# Sequence changes in a minibinder against a Micrococcales tyrosine-protein phosphatase

The target was a tyrosine-protein phosphatase from Micrococcales.

Target sequence: MTMKLEWAGLANARDLGGIPLGNGGYTVAGAFARSDHPQMLTPAGWDQLASYGIRTVVSLETGGLEGEAAFRANRPVEAPEHISAELLRVPIEDGADDDFMERWARTGLWGTPLYFKDALERWPELHGTALNVLGTAERPVLVHCGRGHDRTGIMSLLLLALAGATGEGITEDYLQSARNLQAREPSAVEKGEAALQRAGTTALECIQGAMAAVTDDWLRGAGVKAEALANIRSSLLGDDTTVF

Starting binder: MRLKRSYDTIEEFLAAVEARMGAPPKILRSLAARFERSKRKFPGKSDSEVLQEIARDQLGVTIR

Here is the predicted structure of the unmutated complex.
């Protein structure tokens, strides 16, 4: 069961707490939340975000790397003056990577986990940089992209996998995005299901494949620091967590 | 430590980005390349002005 956050203007905000762990417990709320783009927040929505206690907002959108034409120019998040949260942009995709973009972006496969493993293998250092930022950012942290679905979905997978969440739990969290976005994108669930069916796979299989790619060797090659890894785990499991 | 709005030199900026974000050489080289292009395109801008724009536009650091 996901912990939806009802911040006025957003459709896809939720906390990463309450996700089942392989050892029988659940992730802890209040460390990491995910959402669609905060530019959609109303003034009341910004107040709700502040009341929730968000201290850091991390955008995963391409803002300064070459090739962002495929994603439209993305502006930094502009928060009202009374919001004291730190705002950072930490892109996890290289839009100038024509081979990857031709294979995945231009074929309309966004909104599915079909490309997750390939993205992790293609840009380990970009994902590792984001993990290092998330490992040291003041909690609670809000992580987002445009829709909060795909780039945010990959990062949520990484955070949850590192904490020991089950593939089923991560998959259910991922699939919640299309359901949340239906008001804006009425066909989102159907399109995602059709793309998976055409590929002969399932969301769970894709998610498990991506999780299996996150090995100790991958973490080292991605440049993920031991302190960031420990901090992510501590935050999602709690300092004194005795769970099954 | 949060990133600052401004830096005096590209060396200070890249060191701060590496320290705050753990940015790999690929990201640091991309930022350095952008700095050099901007200096060539706008020779009247100081290093500090160019770096402030890069921090805002590439890393989301607000001017406020």
């Amino acid at each position: 069961m996901t912990m939806k956050l009802e911040w006025a203007g957003l459709a896809n905000a939720r906390d990463l707490g309450g996700i089942p762990l392989g050892n029988g417990g659940y992730t802890v709320a209040g460390a990491f939340a995910r959402s669609d783009h905060p530019q959609m927040l109303t003034p009341a929505g910004w107040d709700q975000l502040a009341s929730y206690g968000i201290r850091t907002v991390v955008s995963l959108e391409t803002g300064g790397l070459e090739g962002e034409a495929a994603f439209r120019a993305n502006r930094p998040v502009e928060a009202p003056e009374h919001i004291s949260a730190e705002l950072l942009r930490v892109p996890i995709e290289d839009g100038a990577d024509d081979d990857f973009m031709e294979r995945w972006a231009r074929t309309g496969l966004w909104g599915t986990p079909l490309y997750f493993k390939d993205a992790l293998e293609r840009w380990p250092e970009l994902h590792g940089t984001a993990l290092n930022v998330l490992g040291t950012a003041e909690r609670p942290v809000l992580v987002h992209c445009g829709r909060g679905h795909d780039r945010t979905g990959i990062m949520s997978l990484l955070l949850l996998a590192l904490a020991g969440a089950t593939g089923e739990g991560i998959t259910e969290d991922y699939l919640q995005s299309a359901r949340n976005l239906q008001a804006r994108e009425p066909s989102a669930v159907e399109k995602g299901e059709a793309a998976l069916q055409r590929a002969g796979t399932t969301a769970l299989e894709c998610i498990q494949g991506a999780m299996a790619a996150v090995t100790d060797d991958w973490l080292r090659g991605a440049g993920v620091k031991a302190e960031a890894l420990a901090n992510i785990r501590s935050s999602l499991l709690g300092d004194d967590t005795t769970v099954f | 430590m949060r990133l600052k709005r401004s830096y005096d030199t590209i060396e200070e900026f890249l060191a701060a980005v590496e320290a705050r974000m753990g940015a790999p050489p690929k990201i640091l080289r991309s930022l350095a390349a952008r700095f050099e292009r901007s200096k060539r395109k706008f020779p009247g801008k100081s290093d500090s002005e160019v770096l402030q724009e890069i921090a805002r536009d590439q890393l989301g650091v607000t001017i406020r």

All structures and binding effects described here were computed, and none was measured.

## 1. D57→N

Binder D57, in helix 3, hydrogen-bonded through its backbone to target R89. Introducing D57→N left the predicted affinity about the same, so the parent sequence was retained. N57 only grazed target P76 and R89, and binder I27 lost contact with target T129. The negative charge seemed dispensable.

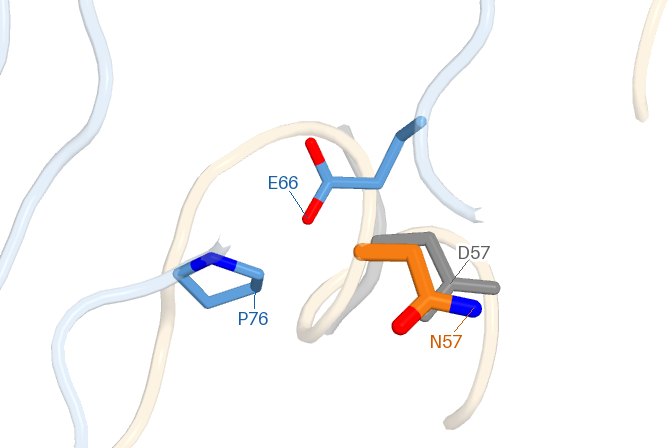
D57→N near target E66 and P76, with the old side chain gray, the new one orange and target residues blue. Dashes in these pictures mark polar contacts in a single prediction; a bond that most other predictions lack is treated as absent in the text.

## 2. R2→V

Binder R2, in the N-terminal loop, lay against target E86 and hydrogen-bonded to the backbone of target S84. The prediction for R2→V was affinity-reducing, and the change was dropped. The binder could not be placed reliably, perhaps because valine lacks the reach, charge and hydrogen-bond donors that suit this acidic spot.

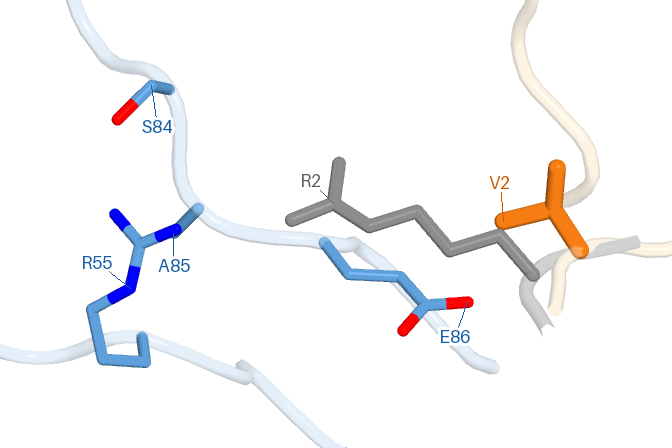
R2→V beside target R55, S84, A85 and E86.

## 3. R20→F

Binder R20, in helix 1, formed a salt bridge with target E86 and a hydrogen bond with target T136. With R20→F, predicted binding went down, so the parent sequence stood. No dependable binding mode emerged. Phenylalanine cannot make either polar interaction, and this version of the binder may have relied on them.

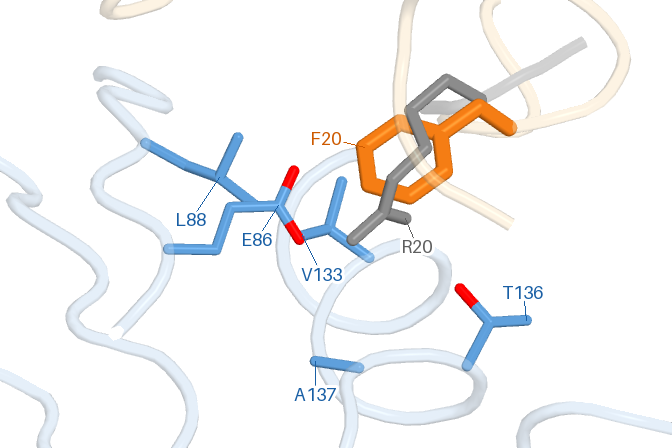
R20→F among target E86, L88, V133 and T136.

## 4. G60→N

Binder G60, in the loop after helix 3, only brushed target P76, L87 and R89. Introducing G60→N increased the predicted affinity, and this candidate became the parent sequence.

N60 nestled against target P76, V77, L87, L88 and R89 and hydrogen-bonded to the V77 backbone. Elsewhere, binder R20 reached target L88 and binder S30 bonded to the target L65 backbone, while binder I27 and R64 lost their links to target T129 and A79, respectively. The amide probably helped by filling space that glycine left empty while pairing with exposed backbone.

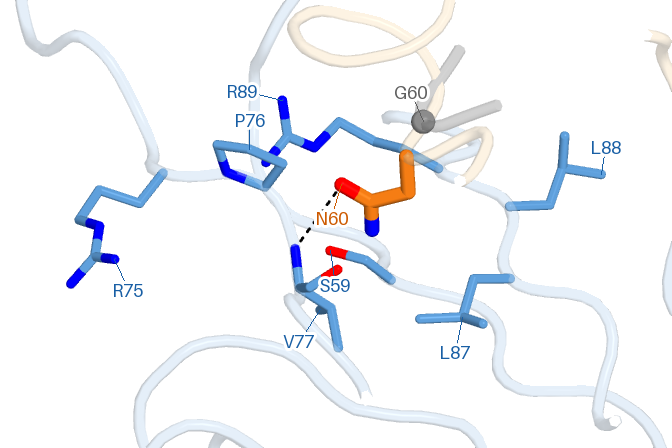
G60→N with target P76, V77, L87, L88 and R89.

## 5. V61→G

Binder V61, in the same loop, made only glancing contact with target L87. V61→G was predicted to be strongly affinity-reducing and was discarded. The modelled complex was uncertain. So light a contact hardly explains the loss, though glycine's flexibility may have loosened the loop carrying N60.

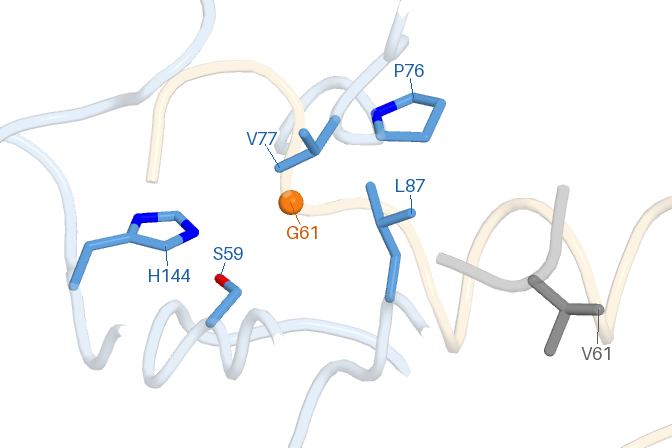
V61→G laid onto the parent's pose, near target S59, P76, V77, L87 and H144.

## 6. M21→F

Binder M21, in helix 1, rested on the hydrophobic target residues V90 and V133. With M21→F, predicted binding fell sharply, so methionine stayed. The candidate had no reliable placement. Both residues are nonpolar, which suggests a problem of shape: a rigid ring may not fit where a flexible chain did.

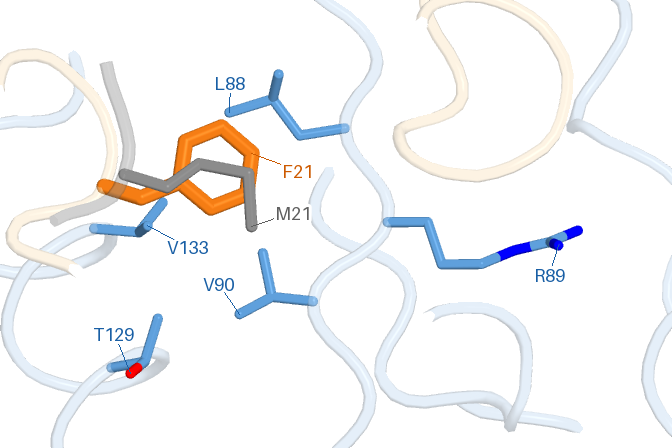
M21→F facing target L88, V90, T129 and V133.

## 7. R20→M

In the parent sequence, binder R20 now touched target L88 as well as pairing with target E86. Introducing R20→M greatly decreased the predicted affinity, and the change was rejected. No convincing pose was found. Methionine offers length without charge, so the salt bridge may still have been needed to position this version of the binder.

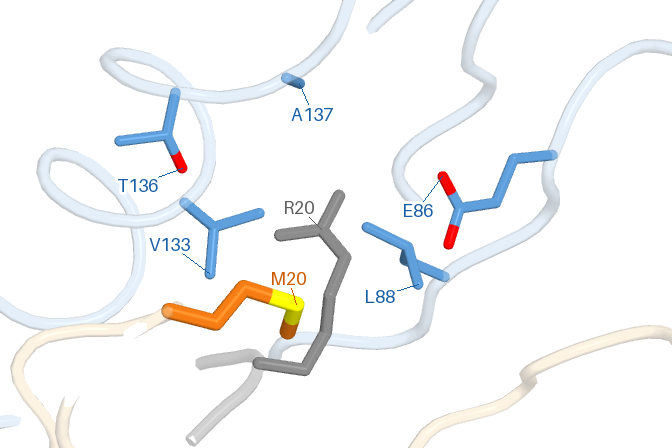
R20→M near target E86, L88, V133 and T136.

## 8. R56→Y/D57→N/L59→Y

In binder helix 3, R56 skimmed target P76, while D57 and L59 hydrogen-bonded through their backbones to target R89. Together, R56→Y/D57→N/L59→Y was computed to be affinity-enhancing and was carried into the parent sequence.

Y56 lay against target R75 and P76, N57 met target F71, and the backbone bonds to R89 survived. The binder's G22 backbone gained a hydrogen bond to target N132, and binder K26 switched its salt bridge from target D94 to E125. Binder R20 and P24 lost contact with target L88 and T129, respectively. An aromatic ring against proline is often favorable, but no single change can be credited; D57→N alone had been neutral in the starting binder.

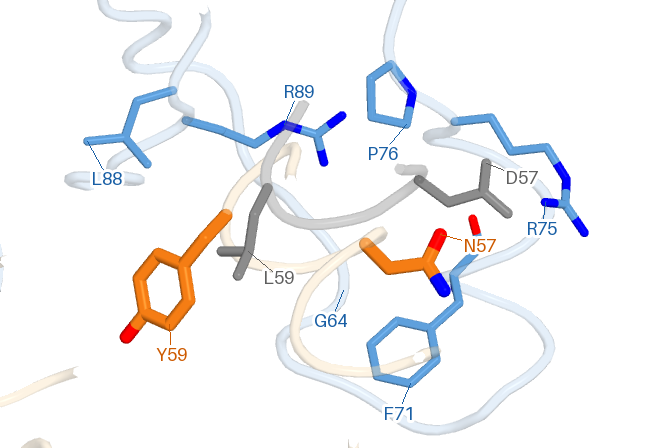
D57→N/L59→Y with target G64, F71, R75, P76, L88 and R89.

## 9. Y59→W

Binder Y59, at the end of helix 3, shared a backbone-to-backbone hydrogen bond with target R89. When Y59→W was made, predicted binding went down, and tyrosine was kept.

W59 leaned on target P91 without that bond. Binder M21 and N60 lost contact with target L88 and R89, respectively, and binder R2 approached the similarly charged target R55. The larger ring may have nudged the binder away from the target strand.

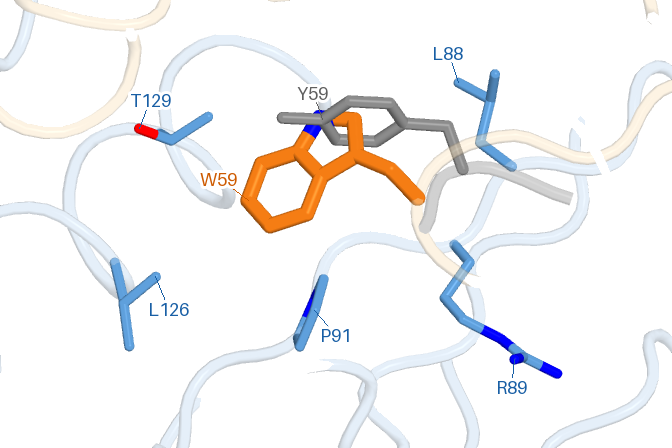
Y59→W beside target L88, R89, P91, L126 and T129.

## 10. R20→F

Binder R20 still formed its salt bridge with target E86. Introducing R20→F into this background increased the predicted affinity, giving a new parent sequence.

F20 had no persistent target contact, and the binder shifted. Binder R34 gained a salt bridge with target E66, and binder N57 moved from target F71 to A70. Binder R2 lost its bond to target S84, and binder M21 left target L88.

The same change had been unfavorable in candidate 3. Plausibly, the changes since adopted in and after helix 3 held the binder well enough that it could release the R20 salt bridge and settle differently.

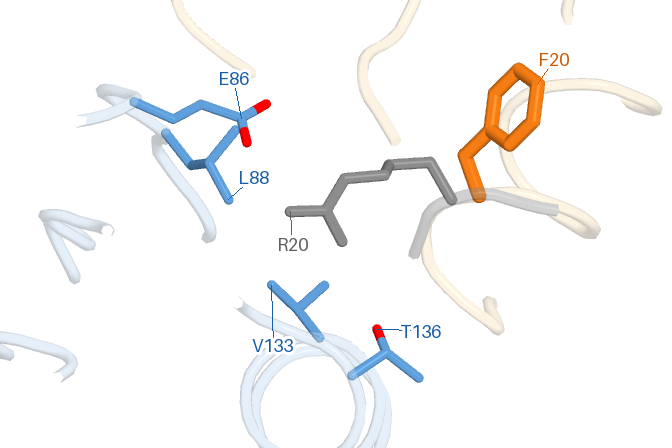
R20→F with target E86, L88, V133 and T136.

## 11. Q58→Y

Binder Q58, in helix 3, hydrogen-bonded to the backbone of target G64 and, through its own backbone, to target R89. The prediction for Q58→Y was strongly affinity-reducing, so glutamine remained.

Y58 touched G64 but made neither bond. The binder moved, gaining contacts along target L87 to R89 while binder N57 lost its hold on target A70 and R89. Tyrosine was probably too bulky to reproduce glutamine's hydrogen bond to this loop.

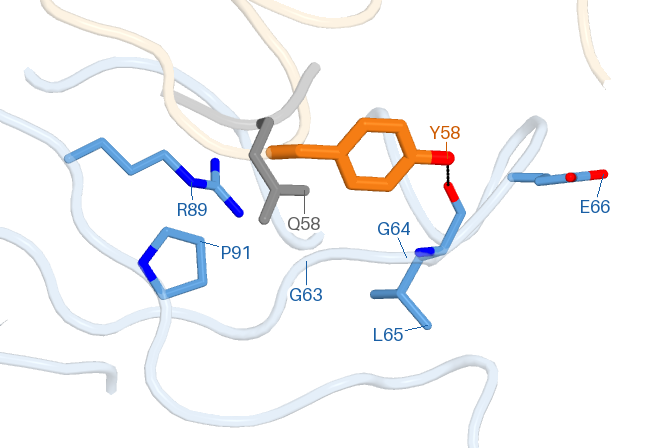
Q58→Y near target G63, G64, L65, E66 and R89.

## 12. K26→A/A32→S/N57→I

In binder helix 2, K26 lay against target E125 and A32 had no lasting target contact. In helix 3, N57 touched target A70 and bonded through its backbone to target R89. With K26→A/A32→S/N57→I, predicted binding dropped steeply, and none of the changes was kept.

A26 still met E125, and S32 stayed clear of the target. I57 kept the R89 bond and pressed against target G63, L65 and F71. The pose shifted, with binder Y59 regaining its R89 bond but binder R34 and Q58 losing their polar links to target G64 through E66. Branched isoleucine may have crowded that loop, although its effect was not isolated.

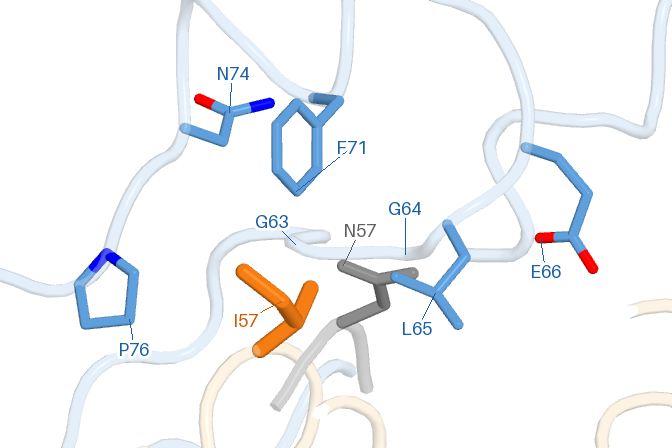
N57→I among target G63, G64, L65, E66 and F71.

## 13. I27→L

Binder I27, in helix 2, sat against target E125 and L126. Introducing I27→L greatly decreased the predicted affinity, leaving the parent sequence in place. L27 kept those contacts and added target T129, while binder R34 lost its salt bridge with target E66. The contacts do not readily explain so large a drop.

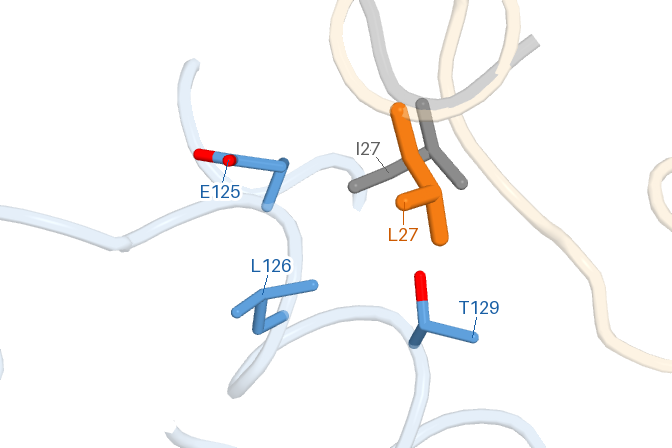
I27→L against target E125, L126 and T129.

## 14. R37→K

Binder R37, in helix 2, had no consistent contact with the target. R37→K was computed to be roughly affinity-neutral and was not adopted. K37 likewise stayed unengaged. Binder Y56 gained contact with target F71, while binder R34 lost its bonds to target L65 and E66, suggesting that those bonds were dispensable or compensated for.

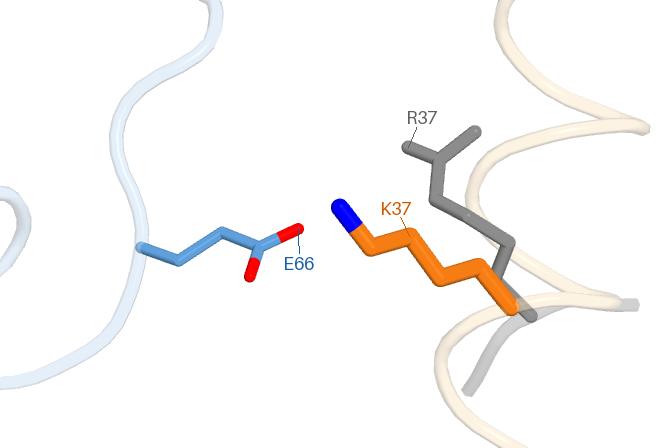
R37→K with target E66.

## 15. R37→K/N57→H/Y59→D

Binder R37 had no regular target partner, N57 engaged target A70 and R89, and Y59 now rested on target P91. When R37→K/N57→H/Y59→D was made, predicted binding fell a long way, and the candidate was set aside.

No trustworthy pose resulted. Since R37→K alone was neutral, the helix 3 changes were the likelier cause. Histidine may have fitted poorly, or aspartate may have put a charge where a ring had covered proline.

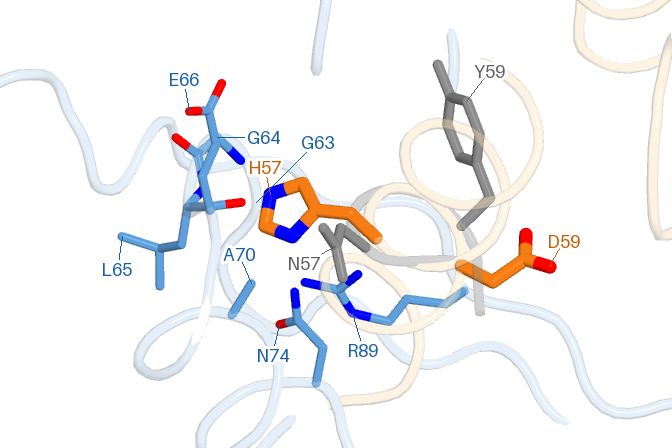
N57→H/Y59→D laid onto the parent's pose, near target G64, E66, A70, N74 and R89.

## The best design and what the predictions favored

Candidate 10 was the best overall. It carried R20→F/R56→Y/D57→N/L59→Y/G60→N, had a confidently modelled interface, and was predicted to bind far better than the starting binder.

Final binder: MRLKRSYDTIEEFLAAVEAFMGAPPKILRSLAARFERSKRKFPGKSDSEVLQEIAYNQYNVTIR

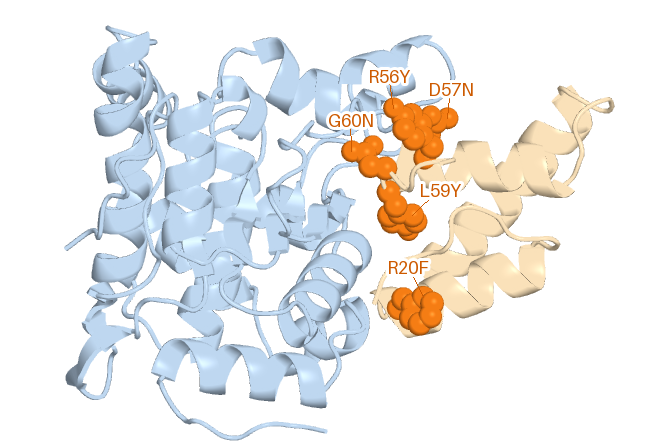
The whole final complex, with the target pale blue, the binder pale orange and side chains that differ from the start as orange spheres.

The predictions favored a binder anchored by helix 3 and the following loop around target R89. The preferred residues were tyrosines at binder positions 56 and 59, against target P76 and P91, and amides at 57, 58 and 60. Binder N57 and Q58 held R89 through their backbones, Q58 also bonded to target G64, and N60, beneficial on its own, sat against P76 and R89.

Elsewhere they favored flexible methionine at binder position 21 for target V90 and V133, isoleucine at 27 for target E125 and L126, and arginine at 2 for target E86. Binder G22, P24 and K26 added contacts around target N132, G223 and E125, while binder R34 reached target L65 and E66 but seemed less essential. Phenylalanine at binder position 20 was favored only once the other adopted changes were present.

The predictions argued against larger aromatic replacements for binder M21, Q58 and Y59, and against valine at 2, glycine at 61 and even the conservative leucine at 27. Methionine at 20 fared badly in the one background tried. Isoleucine or histidine at 57 and aspartate at 59 also warrant caution, though they were tried only alongside other changes.